The target is a stress-response A/B barrel domain-containing protein.

Target sequence: MIRHIVPFRLKHGKGTPEEAGFLAALAKLAEIPGVLNLQVLPQISRKNDFDYGVSMEFASNADYQAYNDHPDHVAFVQGRWLPEVAAFLEIDFILDWGVADTAQPVTINPEG

Starting binder: NEEEEEALKEAVKMELLNEMFALYMLLIEVVKNPEEARDVRRLKNRFMREMMNNPDLSIEEQRKAFRKFLREMLKILRRYLKRQQ

Structure prediction before any mutation:
């Protein structure tokens, strides 16, 4: 299972209708098949300048790749993300990893 | 004039991001191996982040970054094609 996390900052001012519209459009990505547990959350650490983060999970790398290339995701990226996001960072984690499994600790690279 | 230059910088940035995304969509349909597909995705995301997170890039710097993106995509495609042999 993969957790996909993207902290971001918008070009829109806080509390504006434009910000609310963006966050609502982002939340609709939860409707794309294979997207699990999508959350849009405020970022509160003083150690960075991101305003929010979006978090979601995928059962497999195949589901993640299908999401990334889904027409609704592509349309959102081109129509909303590119013009309205001022900064972002993409962070992906493996959720079913443990200390006992450290022989392959940082890859979800299938051998086949 | 400064307003015109900033508008042109933004227009070029959006043009290059859209061209990157179109190329990404073509390559991800061709490159089916998990390793190369991951590299294509990482390169697309790196370029997108570089362009969006650095608002002060000149037009020439933007174009230079795009040429680098193209060269790196070609390297991934060549590696993929060699594996098909």
């Amino acid at each position: 299972m993969i957790r996909h996390i993207v902290p971001f900052r918008l070009k829109h001012g806080k509390g504006t209708p434009e910000e609310a519209g963006f966050l609502a459009a982002l939340a609709k990505l939860a409707e794309i098949p294979g997207v699990l547990n999508l959350q849009v959350l405020p970022q509160i650490s003083r150690k960075n300048d991101f305003d929010y983060g979006v978090s979601m999970e995928f059962a497999s790398n195949a589901d993640y790749q299908a999401y990334n290339d889904h027409p609704d995701h592509v349309a959102f990226v081109q129509g909303r993300w590119l013009p309205e996001v001022a900064a972002f960072l993409e962070i992906d984690f493996i959720l079913d990893w443990g200390v006992a499994d450290t022989a392959q600790p940082v890859t979800i690279n299938p051998e086949g | 004039n400064e307003e015109e230059e900033e508008a042109l910088k933004e227009a070029v940035k959006m043009e290059l991001l859209n061209e990157m995304f179109a190329l990404y969509m073509l390559l991800i349909e061709v490159v089916k191996n998990p390793e190369e597909a991951r590299d294509v995705r990482r390169l697309k995301n790196r370029f997108m982040r570089e362009m969006m997170n650095n608002p002060d890039l000149s037009i020439e710097e933007q174009r230079k970054a795009f040429r680098k993106f193209l060269r790196e995509m070609l390297k991934i495609l060549r590696r993929y094609l060699k594996r098909q042999q």

All structures and outcomes here are a model's predictions, not laboratory measurements.

## Round 1: Position 49

Arginine 49 to glutamine changed a residue in the binder's second helix that lay against the target's Phe88 and Leu89. Predicted binding was stronger, and the variant became the running best. Gln49 kept that packing and added a hydrogen bond to the backbone of target Glu90, suggesting that a shorter amide suits this strand.

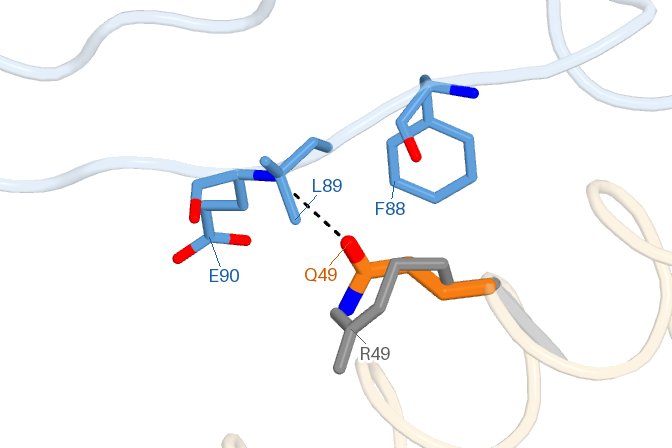
Arginine 49 to glutamine beside Phe88, Leu89 and Glu90, with the old side chain gray, the new one orange and target residues blue. Here and below, any dashes link polar atoms that lie close in one sampled model; some don't hold up in repeat predictions, and the text doesn't count them.

## Round 2: Position 34

Proline 34 to serine altered a second-helix residue with no lasting target contact. The mutation was predicted to be neutral and was not kept. Serine also stayed clear of the target.

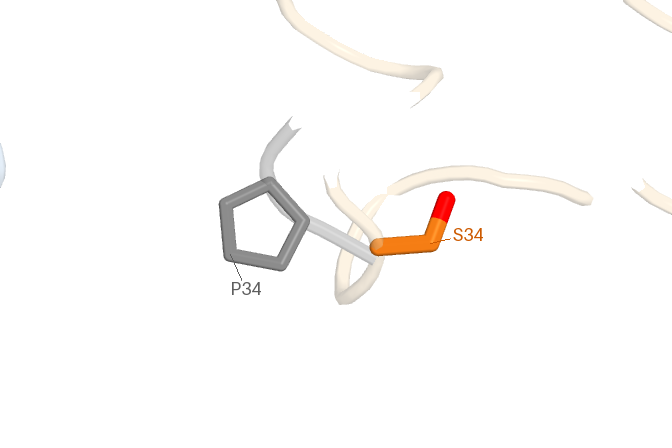
Proline 34 to serine, with the old binder overlaid on the new pose and no target residue nearby.

## Round 3: Position 17

Leucine 17 to tryptophan enlarged a first-helix side chain resting on the target's Leu82. The variant scored far below the running best. The model could not place it reliably, perhaps because the indole ring was too bulky for the space leucine filled.

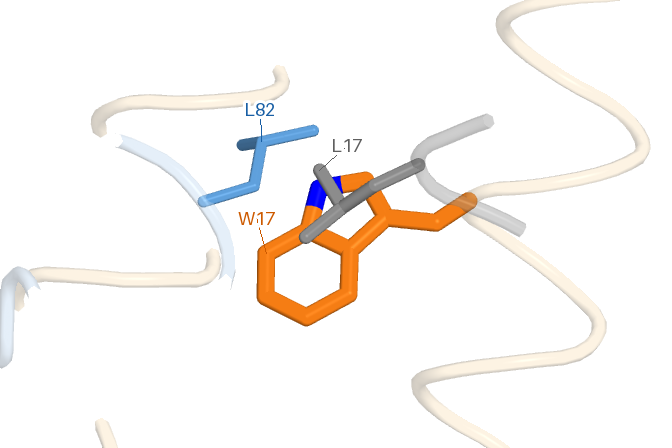
Leucine 17 to tryptophan near target Leu82.

## Round 4: Position 71

Arginine 71 to lysine fell in the third helix, away from the interface. Predicted binding was essentially unchanged, and the running best stood. Lysine preserved the charge and likewise made no regular target contact.

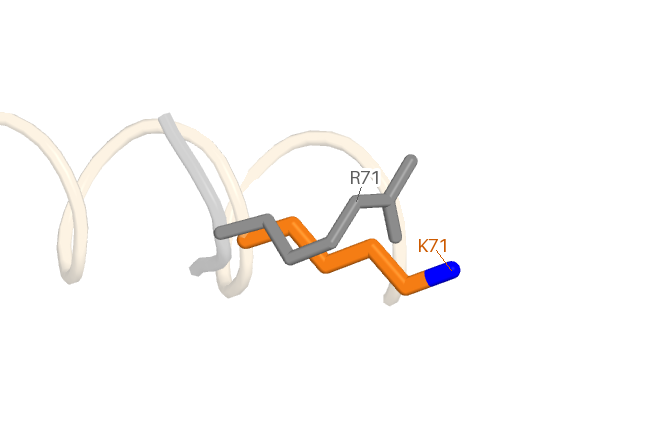
Arginine 71 to lysine, with no target residue nearby.

## Round 5: Positions 41, 49 and 52

This round combined arginine 41 to glutamine, glutamine 49 to tryptophan and methionine 52 to alanine, all in the second helix. On the target, Arg41 had touched Gln65, Gln49 had engaged Phe88, Leu89 and Glu90, and Met52 had nestled among Trp81, Leu82, Val85 and Phe88.

The predicted effect was strongly negative, and no dependable pose emerged. Lost hydrophobic packing at 52 or crowding at 49 could have contributed, but no single mutation could be blamed.

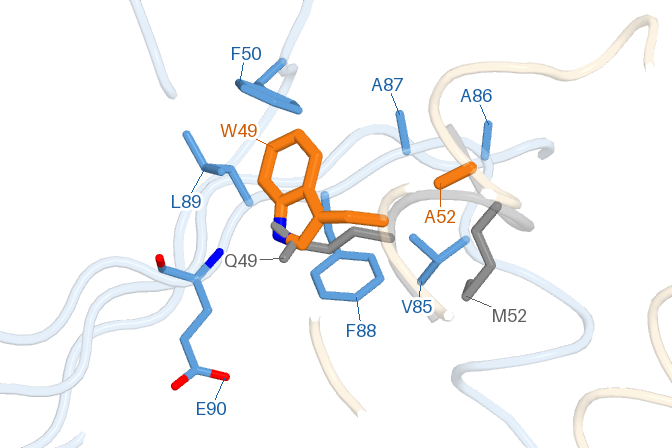
Methionine 52 to alanine and glutamine 49 to tryptophan near target Val85 through Glu90, with the variant overlaid on the earlier pose.

## Round 6: Position 17

Leucine 17 to asparagine made the side chain facing target Leu82 polar. By the model, this variant was less likely to bind, and its placement was uncertain. Together with the tryptophan result, this suggested a need for both hydrophobic character and moderate size.

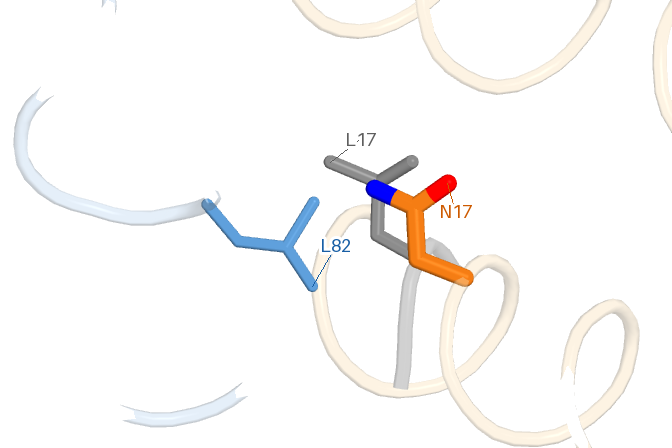
Leucine 17 to asparagine near target Leu82.

## Round 7: Position 45

Asparagine 45 to tyrosine replaced a second-helix residue hydrogen-bonded to target Glu90. The mutation was predicted to be tolerated, without gain, so Asn45 stayed. The ring lay against target Phe88 and Glu90, apparently offsetting the lost bond.

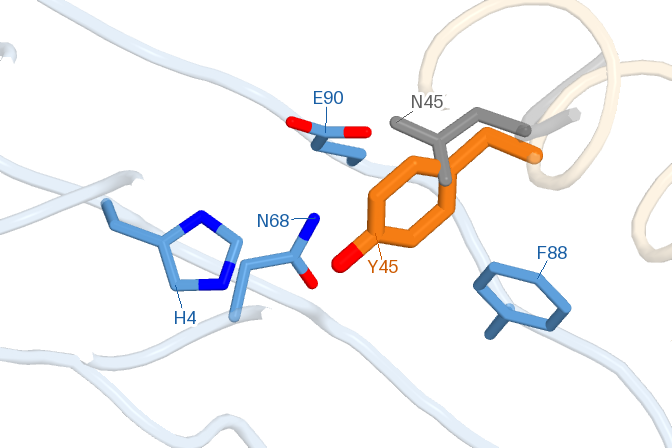
Asparagine 45 to tyrosine among target His4, Asn68, Phe88 and Glu90.

## Round 8: Position 32

Lysine 32 to leucine removed a charge from a binder loop, at a position with no consistent target contact. Predicted binding was much stronger, making this the running best.

Leu32 did not engage the target either. Elsewhere, binder Tyr24 gained a hydrogen bond to target Gln65, while binder Ala37 settled against Gln65 and Arg41 against target Tyr64. Leucine may have steadied the turn between the helices, although its own contacts did not explain the gain.

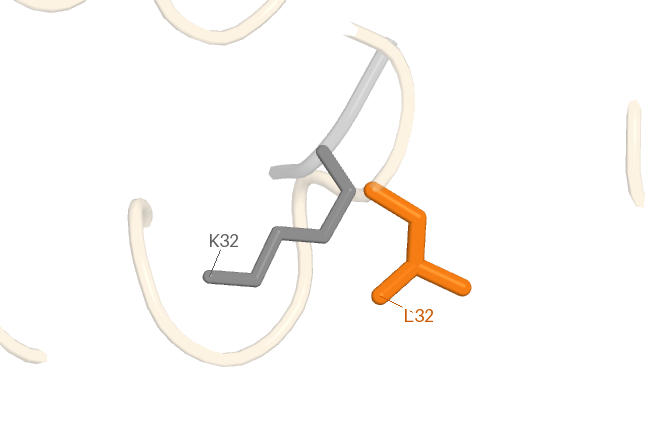
Lysine 32 to leucine, with no target residue nearby.

## Round 9: Positions 28, 37 and 68

Isoleucine 28 to alanine, alanine 37 to phenylalanine and lysine 68 to arginine were made together. Ile28 had leaned on target Asp69 and Ala37 on target Gln65, while Lys68 lay outside the interface.

The combination was predicted to be very damaging, and the model found no convincing arrangement. A gap at 28 or a clash at 37 was plausible, but neither was tested alone.

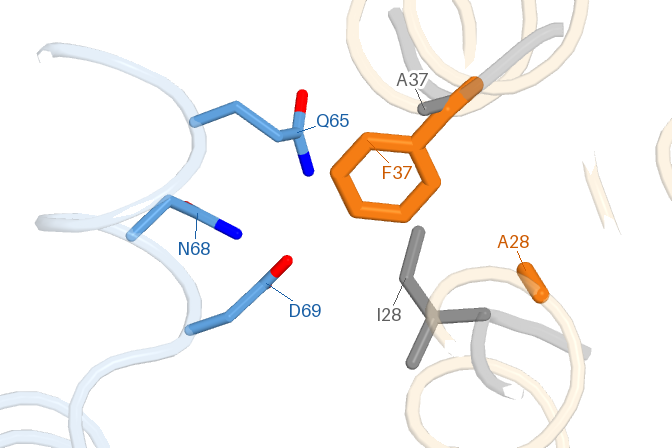
Alanine 37 to phenylalanine and isoleucine 28 to alanine near target Gln65, Asn68 and Asp69, with the variant overlaid on the earlier pose.

## Round 10: Positions 14, 21 and 60

Methionine 14 to glutamine and phenylalanine 21 to methionine, both in the first helix, accompanied glutamate 60 to aspartate in the third. Met14 had touched target Leu82, and Phe21 had covered target Val77, Gln78 and Leu82. Glu60 had no regular partner.

The variant scored above the running best and replaced it, carrying all three mutations forward. Gln14 hydrogen-bonded to the Leu82 backbone, Met21 retained the packing on Val77 and Gln78, and Asp60 stayed off the target. The new bond or methionine's flexibility may have helped, but their effects were not separated.

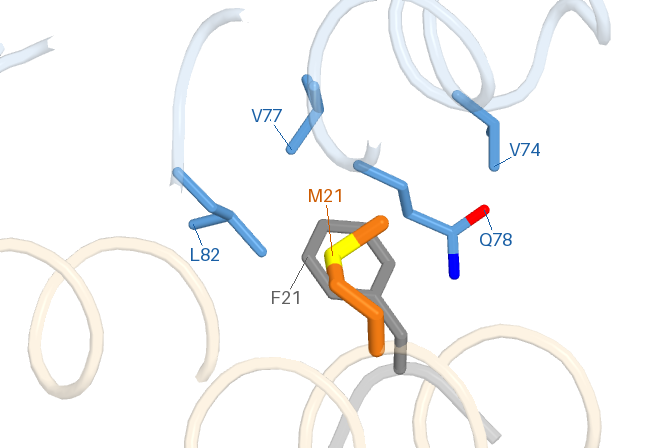
Phenylalanine 21 to methionine beside target Val74, Val77, Gln78 and Leu82.

## Round 11: Position 44

Lysine 44 to proline replaced a second-helix residue hydrogen-bonded to target Asn68. Predicted binding was far weaker. Pro44 lost that contact, and binder Tyr24 and Ala37 lost their hold on target Gln65, with Tyr24 also no longer packed against target Asp69. A new salt bridge from binder Arg41 to Asp69 did not compensate. Proline probably distorted the helix, so the lost bond may have been only part of the cost.

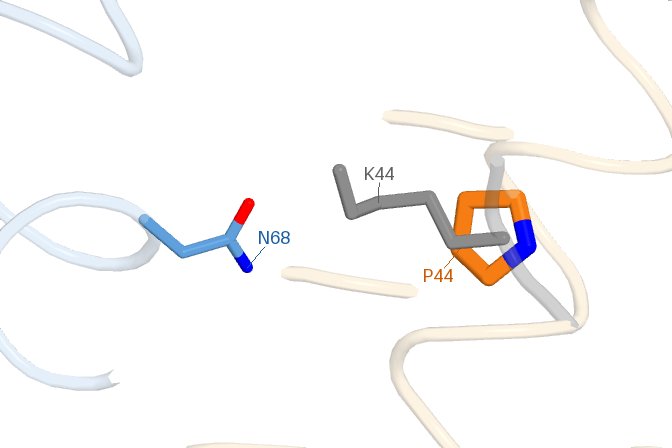
Lysine 44 to proline near target Asn68.

## Round 12: Position 6

Glutamate 6 to alanine trimmed an early first-helix residue that lacked a target partner. The variant scored level with the running best and was set aside. Alanine, which suits helices, remained outside the interface too.

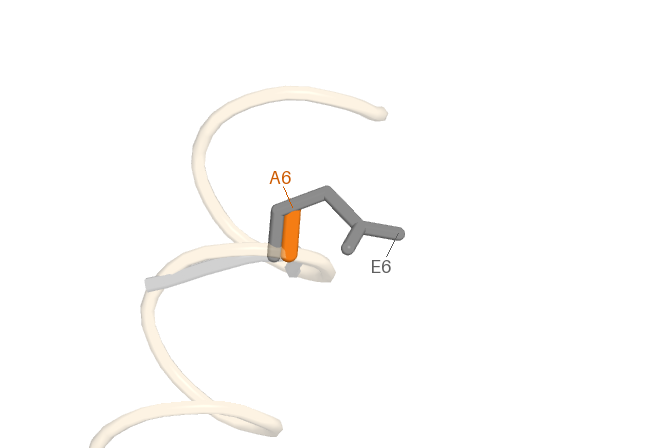
Glutamate 6 to alanine, with no target residue nearby.

## Round 13: Position 38

Arginine 38 to tyrosine exchanged a second-helix residue hydrogen-bonded to target Asn61. The predicted effect was negligible, and Arg38 was retained. Tyrosine only grazed target Asn61 and Gln65, implying that the bond contributed little.

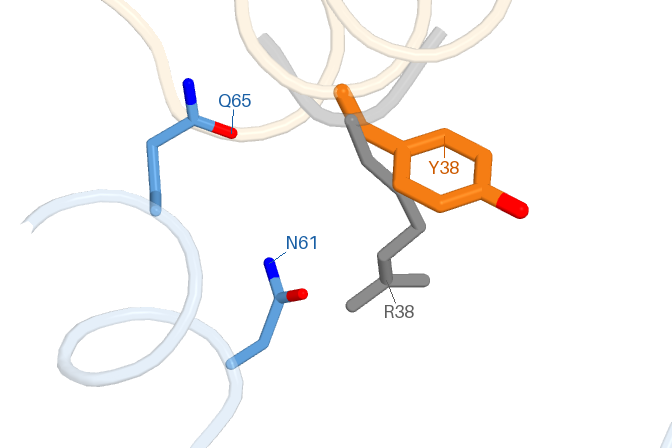
Arginine 38 to tyrosine near target Asn61 and Gln65.

## Round 14: Position 41

Arginine 41 to alanine shortened a side chain that stretched across target Tyr64, Gln65 and Asn68 and hydrogen-bonded to Gln65. The model rated the variant much less likely to bind. Alanine merely brushed Asn68. Binder Gln14 also lost its bond to target Leu82, and binder Tyr24 lost its Gln65 bond and its packing on target Asp69. Arginine's long reach appeared to help seat the whole binder.

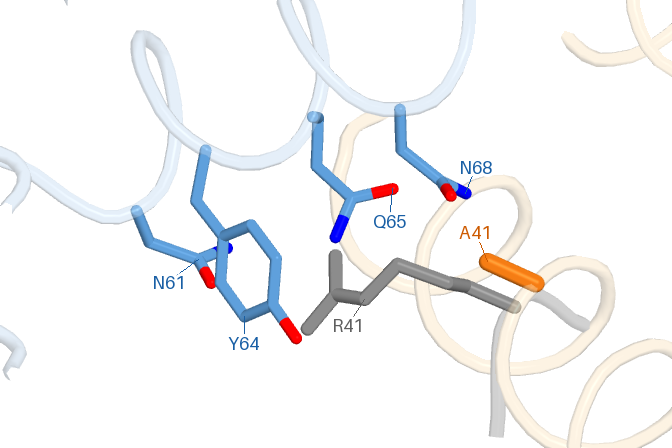
Arginine 41 to alanine beside target Asn61, Tyr64, Gln65 and Asn68.

## Round 15: Position 14

Glutamine 14 to tyrosine replaced the amide bonded to the backbone of target Leu82. The mutation was predicted to be highly damaging. Tyrosine rested against Leu82 without that bond. Since methionine had also lacked the bond in a well-placed design, the ring's bulk and rigidity probably mattered as well.

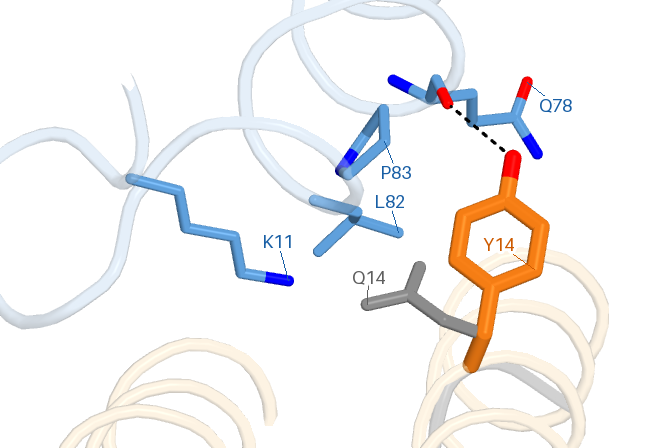
Glutamine 14 to tyrosine among target Lys11, Gln78, Leu82 and Pro83.

## Round 16: Positions 24, 52 and 53

Tyrosine 24 to asparagine was joined by methionine 52 to isoleucine and asparagine 53 to leucine. Tyr24 had hydrogen-bonded to target Gln65, Asn68 and Asp69, and Met52 had filled the target patch around Trp81 and Phe88. Asn53 had touched target Ala87 and bonded to the Phe88 backbone.

Predicted binding fell sharply, with no trustworthy pose. Asparagine lacks tyrosine's reach and leucine has no hydrogen-bonding side chain, but each mutation's share was unresolved.

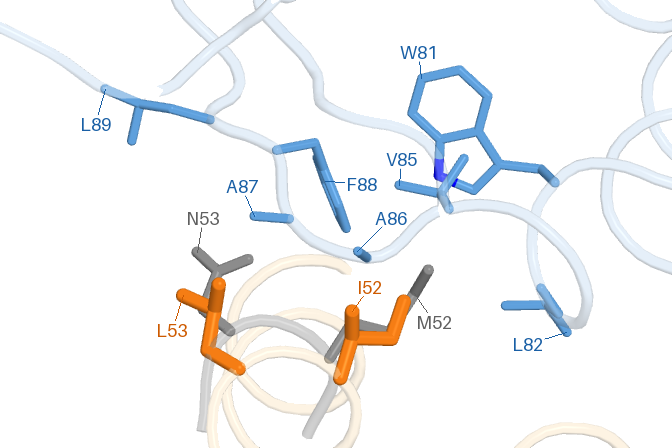
Methionine 52 to isoleucine and asparagine 53 to leucine near target Trp81, Leu82 and Val85 through Leu89.

## Round 17: Positions 18, 37 and 52

This round brought asparagine 18 to tyrosine, alanine 37 to valine and methionine 52 to isoleucine. On the target, Asn18 had skimmed Gln78 and Leu82, Ala37 had met Gln65, and Met52 had contacted Trp81, Leu82, Val85 and Phe88.

The variant scored far below the running best. Tyr18 lay against Gln78 and Leu82 and bonded to the Gln78 backbone, while Val37 still met Gln65. Ile52 touched target Val85, Ala86 and Phe88 but no longer Trp81 or Leu82. Its shorter, branched shape may have been costly, though it was never tested alone.

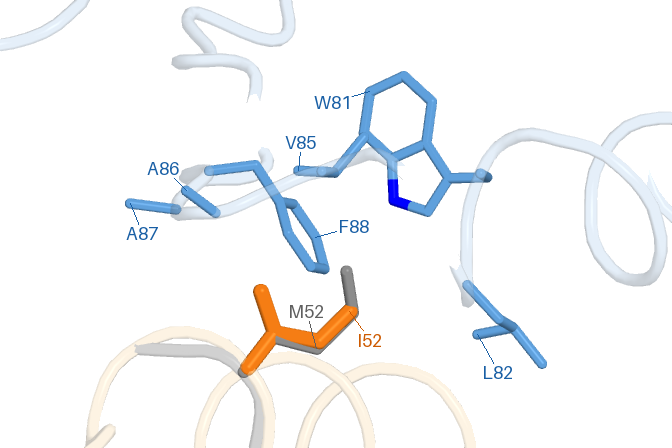
Methionine 52 to isoleucine among target Trp81, Leu82 and Val85 through Phe88.

## What the predictions favor

The best design came from round 10 and carried Gln14, Met21, Leu32, Gln49 and Asp60. It scored far above the starting binder, with a confidently modelled interface.

Final binder: NEEEEEALKEAVKQELLNEMMALYMLLIEVVLNPEEARDVRRLKNRFMQEMMNNPDLSIDEQRKAFRKFLREMLKILRRYLKRQQ

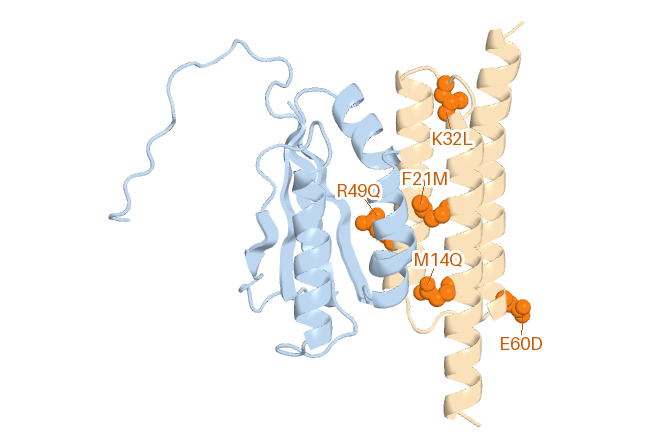
The final complex, with the target pale blue, the binder pale orange and side chains that differ from the start as orange spheres.

The predictions favor moderately sized hydrophobic side chains against the target surface from Val74 to Phe88, supplied by binder Leu17, Met21, Met25, Met48 and Met52. Around these, they favor amides that reach the target's backbone: Gln14 to Leu82, Gln49 to Glu90 and Asn53 to Phe88. The polar target stretch from Tyr64 to Asp69 appears to want long hydrogen-bonding side chains, namely binder Arg41, Tyr24 and Lys44. Leucine is favored at loop position 32, while positions 38 and 45 have some latitude.

The predictions argue against tyrosine at 14, tryptophan or asparagine at 17, alanine at 41 and proline at 44. Enlarging Ala37 or replacing Met52 also deserves caution, although that evidence came only from combined mutations.